A binder at this site has to reconcile two kinds of chemistry. The surface, on thymidine kinase from Stutzerimonas stutzeri, sets a helix bearing charged arginines beside greasy side chains and exposed backbone. The arginines need polar partners if they are to be buried, while the greasy patches need hydrocarbon of the right shape.

The target sequence, possibly a single domain of the protein: MKLEIIRGPAMSGKTTKLQEILRNAGDKGASIMAGVWSPGSLARSVERIASGSLVTTITIDDCSASQLKMLEKVCKASRWPGVTIYAVEAA

The starting antibody Fv: VH: QVQLQQSGAELMKPGASVKISCKATGYTFTDYYSEWVKQRPGHGLEWIGEIYADDGDIHYNEKFKGKATFTADKSSNTAYMQLSSLTSEDSAVYYCARLVLSPGRAEMYWGQGTSVTVSS VL: DIKMTQSPSSMYASLGERVTITCKASQDIFNIVNWFQQKPGKSPKTLIYRASNLADGVPSRFSGSGSGQDYSLTISSLEYEDMGIYYCLQYFQLPQTFGSGTKLEIK

This is the structural model for those sequences.
Amino acid sequence: MKLEIIRGPAMSGKTTKLQEILRNAGDKGASIMAGVWSPGSLARSVERIASGSLVTTITIDDCSASQLKMLEKVCKASRWPGVTIYAVEAA
Amino acid sequence: QVQLQQSGAELMKPGASVKISCKATGYTFTDYYSEWVKQRPGHGLEWIGEIYADDGDIHYNEKFKGKATFTADKSSNTAYMQLSSLTSEDSAVYYCARLVLSPGRAEMYWGQGTSVTVSS
Amino acid sequence: DIKMTQSPSSMYASLGERVTITCKASQDIFNIVNWFQQKPGKSPKTLIYRASNLADGVPSRFSGSGSGQDYSLTISSLEYEDMGIYYCLQYFQLPQTFGSGTKLEIK
Repeated sequence: MKLEIIRGPAMSGKTTKLQEILRNAGDKGASIMAGVWSPGSLARSVERIASGSLVTTITIDDCSASQLKMLEKVCKASRWPGVTIYAVEAA
Repeated sequence: QVQLQQSGAELMKPGASVKISCKATGYTFTDYYSEWVKQRPGHGLEWIGEIYADDGDIHYNEKFKGKATFTADKSSNTAYMQLSSLTSEDSAVYYCARLVLSPGRAEMYWGQGTSVTVSS
Repeated sequence: DIKMTQSPSSMYASLGERVTITCKASQDIFNIVNWFQQKPGKSPKTLIYRASNLADGVPSRFSGSGSGQDYSLTISSLEYEDMGIYYCLQYFQLPQTFGSGTKLEIK
């Protein structure tokens, strides 16, 4: 998997950018709210989505630094080269 | 051929603890989740939680936090679930399962179930 | 938590009849849904994974379909061996959640 991190201050349009990416992906897109999930559980949810042949784009809003670090690790070791993750860093 | 063998039926008293085992045979290990599921008549199937085989990371359904405890022994290919402070609401059939993820595929393989009966 | 609303809760159908069971998710789950069959006294058995993919060894009369929030399992021509309880499961988000089940009985 490929990881694209979107950084910036609160109200800089980061969520709007994710929504546009998800819209452009259509049926091949999936979205996750990062919430208070552990970095491990978030990464595994991403792997569950990526294991399907349909999804090529995953958007993740409000990621913590520890969640982003785990996503970087999973993407480096990933078996799904055709999937791109767009993750917004929380402000 | 994938086979999951669970430990036998348990008759327990309220307040006790029980430990259920789940041993897998007949497949080459890949990355997988060891899943635990509760089935009561009239309540259907409930996901208790999972443990990831590679790093031992655990996720509990919030409803079962403090009730269920997962462990695993990779050398024997066996997962365990302990249920504590048993009440009559814990009387159920408990299944273990393996969720195996691969490209284009996400299959779940089930054990035979373990009946736990809690009687006062 | 993602709620899976499964219907009907029970049904009677005749041999050879087309049967459809549905699950509606409380949000998009992106086809991350499996279907299981449970015969009396047996553990569940996977029929369909990822909404539409037939599991190994499952008869071709079973099929799955759907997208977004709405998913269905279809038996094209009912056979006696198909009696049992059917469940959907979303595993898109934790906690994983099952539908309430559909008991299928033959007239």

Residues are numbered sequentially along each chain, not by an antibody convention. All structures and outcomes here are a structural model's predictions, plausible but never verified by measurement.

At the outset, the heavy chain offered acidic residues to the target's Arg44, Arg48 and Arg79, and the light chain covered its Ala30, Trp37, Ile49 and Gly52. Each step made one substitution in the parent sequence, meaning the best design up to that point.

The first step changed heavy-chain aspartate 57 to arginine. The aspartate had formed a salt bridge with the target's Arg44. With arginine in place, the binder was predicted to underperform the parent sequence. The model could not place the variant reliably, but turning a charge pair into two neighboring positive charges was a likely cause.

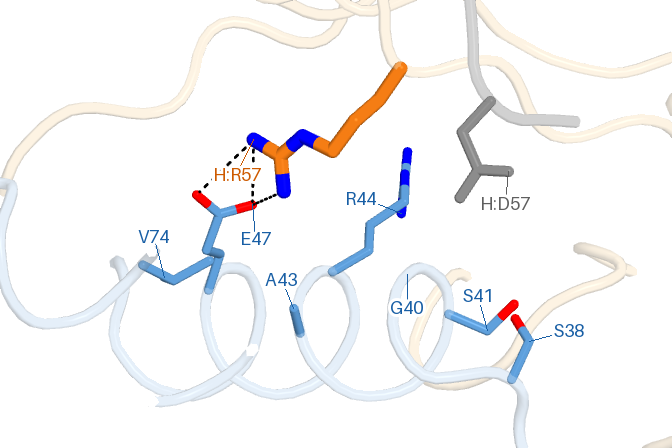
Heavy-chain aspartate 57 to arginine near the target's Ser41, Arg44 and Glu47, with the old side chain gray, the new one orange and target residues blue. Throughout, dashed lines are the polar contacts of just the one model drawn; the description keeps to bonds found in a majority of the models.

Next came light-chain phenylalanine 92 to tryptophan, where the phenyl ring had rested against the target's Ile49. Should the binder carry this substitution, its affinity would be expected to fall. No dependable pose emerged, so I could only guess that the larger indole did not fit the space.

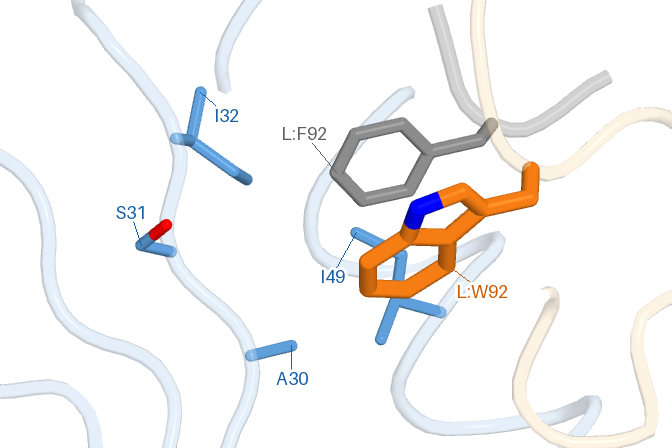
Light-chain phenylalanine 92 to tryptophan, with the target's Ala30, Ile32 and Ile49.

Changing light-chain phenylalanine 30 to tyrosine added a hydroxyl to a ring lying on the target's Ala30. The variant's computed affinity rose above that of the parent sequence, and Tyr30 was carried forward. The ring stayed on Ala30, while heavy-chain Asp55 lost its salt bridge to the target's Arg44. Those contacts did not explain the gain, though a hydroxyl may suit a partly exposed strand.

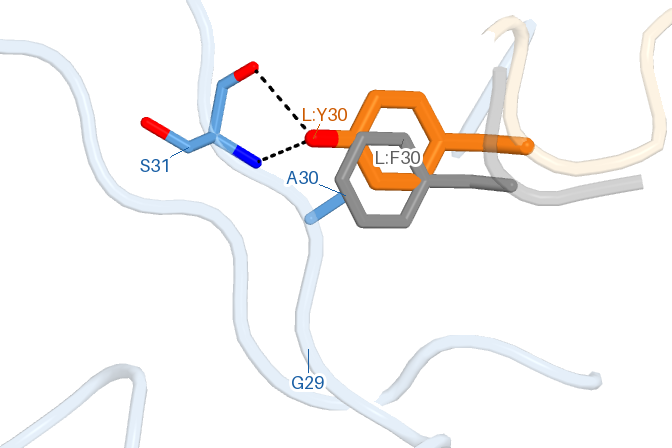
Light-chain phenylalanine 30 to tyrosine, with the target's Gly29, Ala30 and Ser31.

The following step took heavy-chain leucine 101 to serine. The leucine had leaned on the target's Glu47 and Arg48. With serine there, the modelled binder fell far short of the parent sequence. Its position on the target was uncertain. Charged side chains have hydrocarbon stems, which a leucine can cover and a short, polar serine presumably could not.

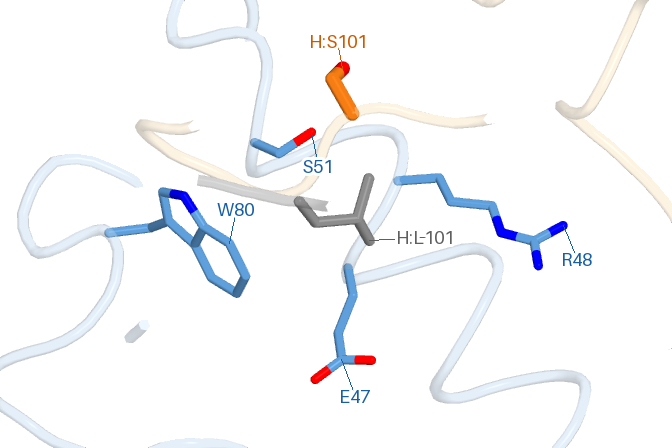
Heavy-chain leucine 101 to serine, laid onto the earlier pose, with the target's Glu47, Arg48, Ser51 and Trp80.

Then came light-chain glutamine 93 to methionine, at a position in contact with the target's Trp37. Should the binder carry it, predicted affinity would hold about steady, so the glutamine stayed. The methionine only grazed Trp37, and heavy-chain His59 lost a hydrogen bond to the target's Ser38. The greasier side chain apparently found little to bury itself against in this pose.

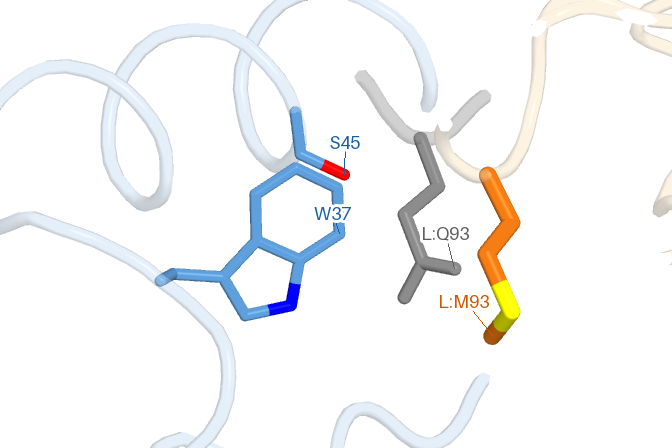
Light-chain glutamine 93 to methionine, with the target's Trp37 and Ser45.

Light-chain tyrosine 30 to tryptophan enlarged the ring that sat on the target's Ala30. This variant's predicted affinity sank below that of the parent sequence. The indole covered both Gly29 and Ala30, and light-chain Leu94 reached the target's Ser41, but heavy-chain Leu101 came away from the target's Glu47. The extra bulk may have disturbed the seating of the other loops.

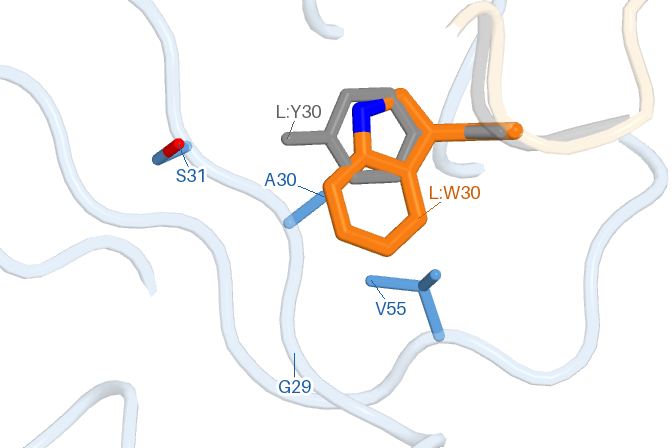
Light-chain tyrosine 30 to tryptophan, with the target's Gly29, Ala30, Ser31 and Val55.

The next substitution was heavy-chain glycine 104 to leucine. The glycine had made a backbone-to-backbone hydrogen bond with the target's Ser51. With leucine in place, the binder appeared in the model to be far weaker than the parent sequence. There was no trustworthy pose to inspect, but such a close approach of two backbones probably left no room for a bulky side chain.

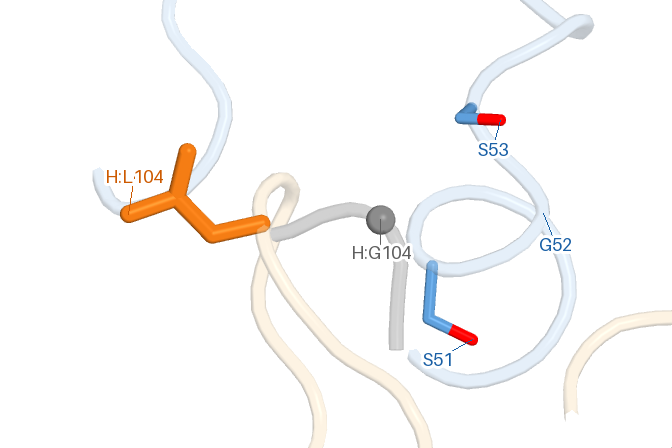
Heavy-chain glycine 104 to leucine, with the target's Ser51, Gly52 and Ser53.

Heavy-chain tyrosine 52 to lysine replaced a ring that had lain against the target's Arg44. Should the binder carry this substitution, its affinity would be expected to rise, and Lys52 joined the parent sequence. The lysine made no lasting contact with the target, but the pose shifted. Heavy-chain Glu35 gained a salt bridge to the target's Arg48, heavy-chain Gly104 bonded to the backbone of its Ser53, and light-chain Tyr30 reached its Ser31. Heavy-chain Asp31 let go of the target's Arg79, and heavy-chain His59 of its Ser38 and Ser41. I inferred that the benefit lay in this reseating, perhaps permitted by removing the ring.

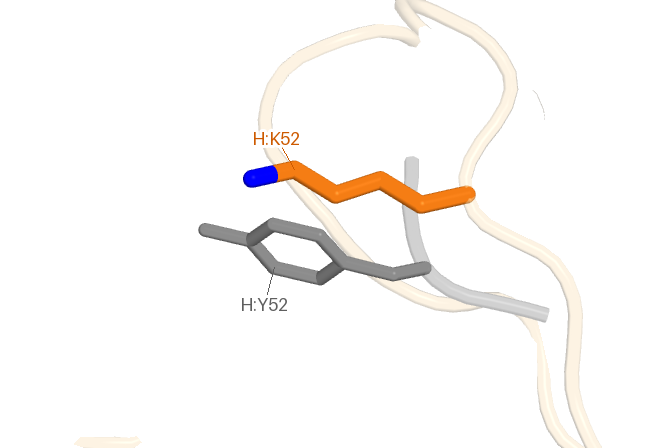
Heavy-chain tyrosine 52 to lysine, with the old binder laid onto the new pose and no target residue close enough to draw.

The run then changed light-chain tyrosine 91 to isoleucine. The tyrosine had rested on the target's Gly52 and hydrogen-bonded to its backbone. The variant's modelled affinity dropped below that of the parent sequence. Isoleucine met the target's Arg48 instead. Heavy-chain Gly104 switched from the target's Ser53 back to Ser51, and heavy-chain Pro103 left its Trp80. The tyrosine's reach and hydroxyl had probably helped hold that loop in register.

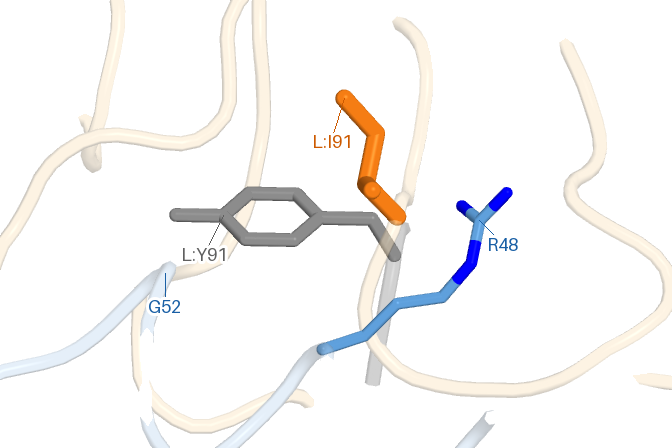
Light-chain tyrosine 91 to isoleucine, with the target's Arg48 and Gly52.

Light-chain glutamine 93 to methionine was then tried on the current parent sequence, where the glutamine brushed the target's Ile32, Trp37 and Ser45. With methionine in place, the binder was predicted to outbind the parent sequence by a wide margin, and Met93 was kept. It settled against all of those residues and the target's Leu42 as well. The earlier, neutral attempt differed only in lacking heavy-chain Lys52, so the shifted pose had probably brought this largely hydrophobic pocket within reach of a flexible, nonpolar side chain.

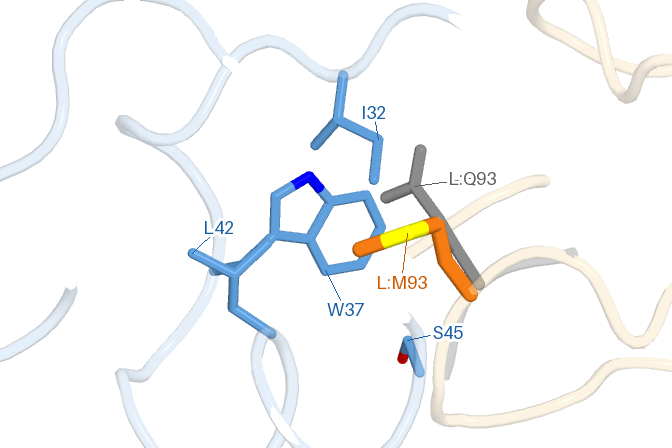
Light-chain glutamine 93 to methionine, with the target's Ile32, Trp37, Leu42 and Ser45.

Heavy-chain alanine 106 to leucine enlarged a residue that just reached the target's Gly52. Should the binder carry it, computed affinity would fall steeply. The leucine did press on Gly52, but heavy-chain Ser102 and Gly104 lost their backbone bonds to the target's Ser51 and Ser53, and heavy-chain Leu101 left its Arg48. The added bulk seemed to prop the loop away from the target.

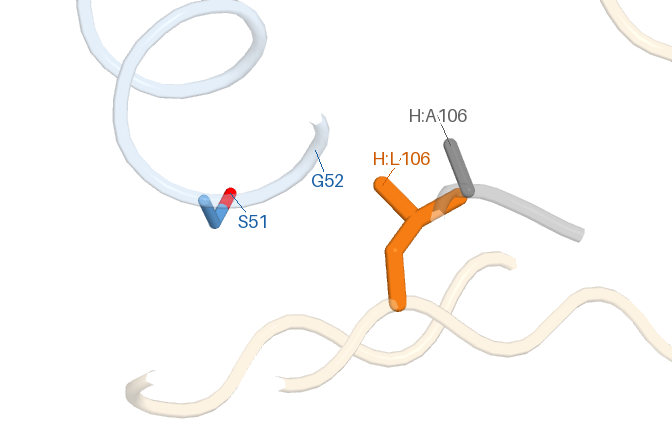
Heavy-chain alanine 106 to leucine, with the target's Ser51 and Gly52.

Next was heavy-chain arginine 105 to lysine, at a residue whose backbone had bonded to that of the target's Gly52. The variant's predicted affinity sank far below that of the parent sequence. Lysine only skimmed Gly52, the backbone bonds from heavy-chain Ser102 and Gly104 disappeared too, and light-chain Met93 lost the target's Leu42. Since the charge was unchanged, arginine may have been supporting the loop's shape, though the contacts did not show how.

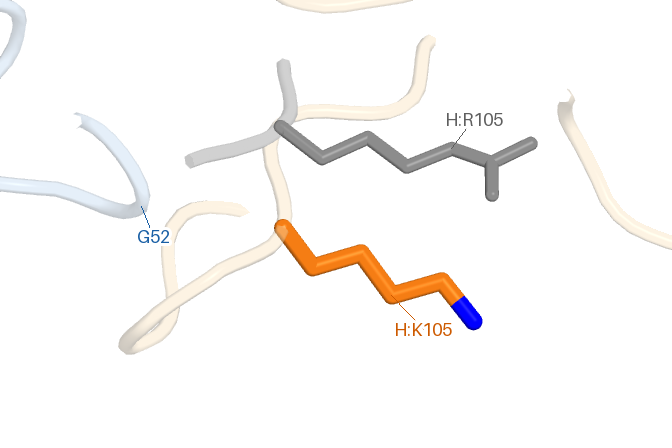
Heavy-chain arginine 105 to lysine, with the target's Gly52.

Heavy-chain glycine 104 to serine altered the residue now bonded to the backbone of the target's Ser53. With serine in place, the binder appeared in the model to match the parent sequence, which was retained. The serine held no persistent contact, heavy-chain Arg105 lost its bond to the target's Gly52, and heavy-chain Asp57 came near the like-charged target Glu47. Why this cost so little was unclear, although serine is presumably easier to accommodate than leucine.

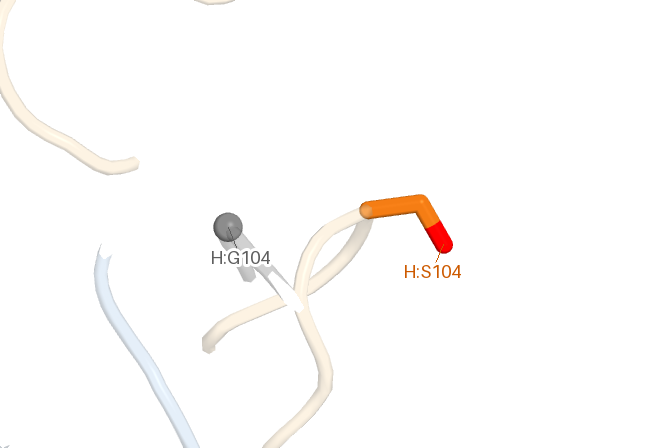
Heavy-chain glycine 104 to serine, with the old binder laid onto the new pose and no target residue close enough to draw.

Another step changed heavy-chain leucine 99 to tyrosine. The leucine had only lightly touched the target's Arg44 and Arg48. Should the binder carry the tyrosine, its affinity would be expected to drop sharply. The model settled on no reliable arrangement. Possibly the ring crowded the space where those arginines met their acidic partners.

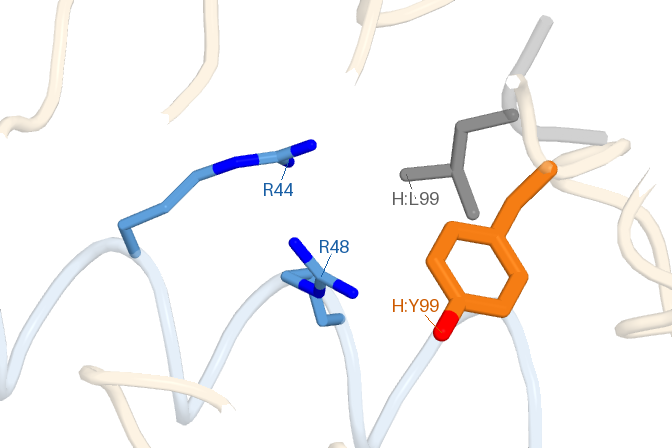
Heavy-chain leucine 99 to tyrosine, laid onto the earlier pose, with the target's Arg44 and Arg48.

Light-chain phenylalanine 92 to serine removed a ring that by now spanned the target's Ala30, Ile32 and Ile49. This variant's computed affinity lay far below that of the parent sequence. Serine made only glancing contact with the target's Ser45, Arg48 and Ile49, and heavy-chain Ser102, Gly104 and Arg105 lost their backbone bonds. Uncovering the hydrophobic patch apparently unsettled the heavy chain too.

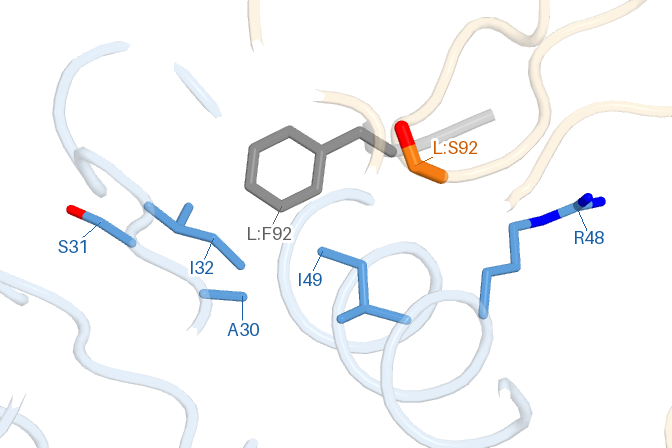
Light-chain phenylalanine 92 to serine, with the target's Ala30, Ile32, Arg48 and Ile49.

Then came light-chain tyrosine 30 to leucine. The tyrosine had covered the target's Ala30 and hydrogen-bonded to the backbone of its Ser31. With leucine in place, the binder was predicted to underperform the parent sequence badly. Leucine scarcely reached Ala30, the pose moved, and the heavy-chain backbone bonds to the target's Ser51, Gly52 and Ser53 gave way to a different pairing. Taken with the phenylalanine and tryptophan results, this suggested a need for a single ring, preferably tipped with a hydroxyl.

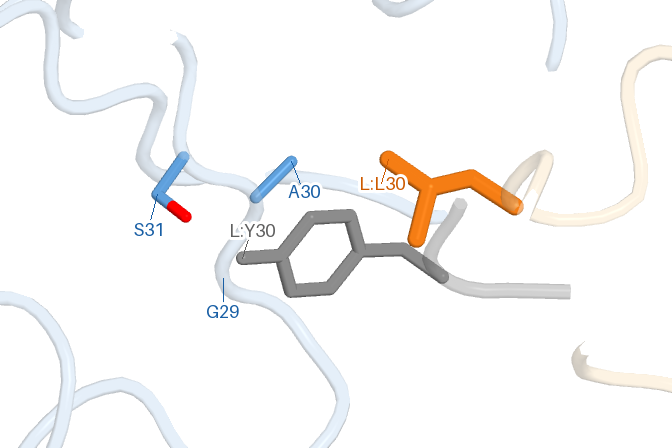
Light-chain tyrosine 30 to leucine, with the target's Gly29, Ala30 and Ser31.

Light-chain phenylalanine 92 to leucine put an aliphatic side chain where the ring had met the target's Ala30, Ile32 and Ile49. Should the binder carry it, modelled affinity would fall a long way. In a shifted pose, leucine lay against the target's Ser45 and Ile49 and made backbone hydrogen bonds to its Arg44 and Ser45, but no longer covered Ala30 or Ile32. Heavy-chain Tyr33 and Leu101 came off the target's arginines. With tryptophan and serine also disfavored, the patch seemed to suit the size and flatness of a phenyl ring.

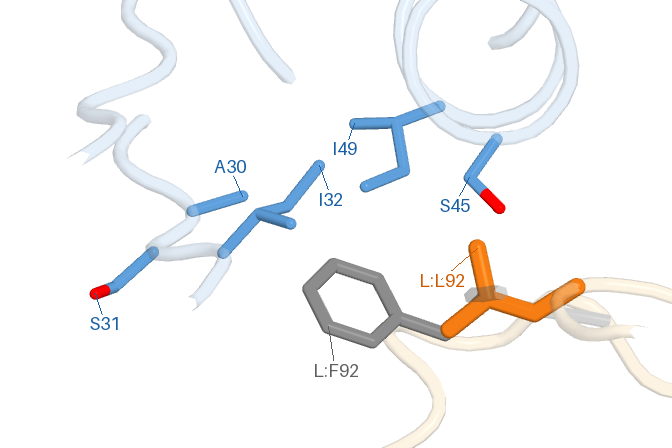
Light-chain phenylalanine 92 to leucine, with the target's Ala30, Ile32, Ser45 and Ile49.

Light-chain leucine 94 to methionine changed a residue that had lain along the target's Arg44 and Arg48, with its backbone bonded to Ser45. The variant's predicted affinity stayed about level with that of the parent sequence, so leucine remained. Methionine kept the bond and the Arg44 contact, trading Arg48 for the target's Ser41, while heavy-chain Leu101 also left Arg48. Either nonpolar side chain could apparently serve.

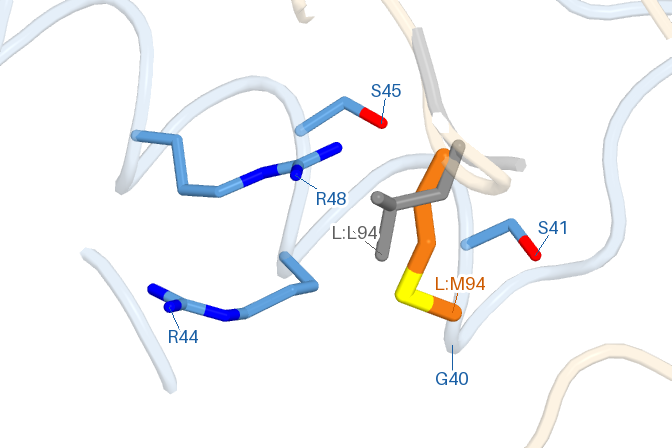
Light-chain leucine 94 to methionine, with the target's Ser41, Arg44, Ser45 and Arg48.

The best design overall combined heavy-chain Lys52 with light-chain Tyr30 and Met93. It was predicted to bind far better than the start, with a confidently modelled interface.

Its sequence: VH: QVQLQQSGAELMKPGASVKISCKATGYTFTDYYSEWVKQRPGHGLEWIGEIKADDGDIHYNEKFKGKATFTADKSSNTAYMQLSSLTSEDSAVYYCARLVLSPGRAEMYWGQGTSVTVSS VL: DIKMTQSPSSMYASLGERVTITCKASQDIYNIVNWFQQKPGKSPKTLIYRASNLADGVPSRFSGSGSGQDYSLTISSLEYEDMGIYYCLQYFMLPQTFGSGTKLEIK

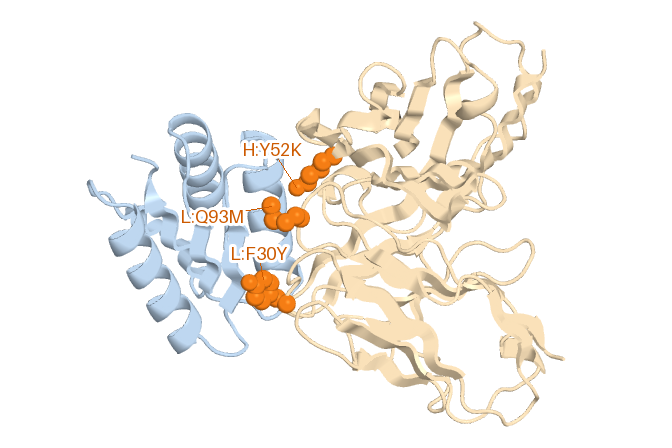
The final complex, with the target pale blue, the binder pale orange and the side chains that differ from the start as orange spheres.

On the target's hydrophobic side, the predictions favored light-chain Phe92 across Ala30, Ile32 and Ile49, with light-chain Tyr30 reaching the Ser31 backbone. Light-chain Met93 filled the pocket of Ile32, Trp37, Leu42 and Ser45, but helped only after heavy-chain Lys52 had shifted the pose. The target's Arg44 and Arg48 were met by the acids of heavy-chain Glu35 and Glu50, which were never varied, and flanked by heavy-chain Leu101 and a leucine or methionine at light-chain 94. The target's backbone from Ser51 to Ser53 paired with the heavy-chain loop, where the model preferred Arg105 and small residues at 104 and 106, with light-chain Tyr91 alongside.

The predictions disfavored added bulk at heavy-chain 99, 104 and 106, a small polar residue at heavy-chain 101, and an arginine at heavy-chain 57 facing the target's Arg44. They also argued against enlarging the light-chain rings at 30 and 92, or giving up those at 30, 91 and 92.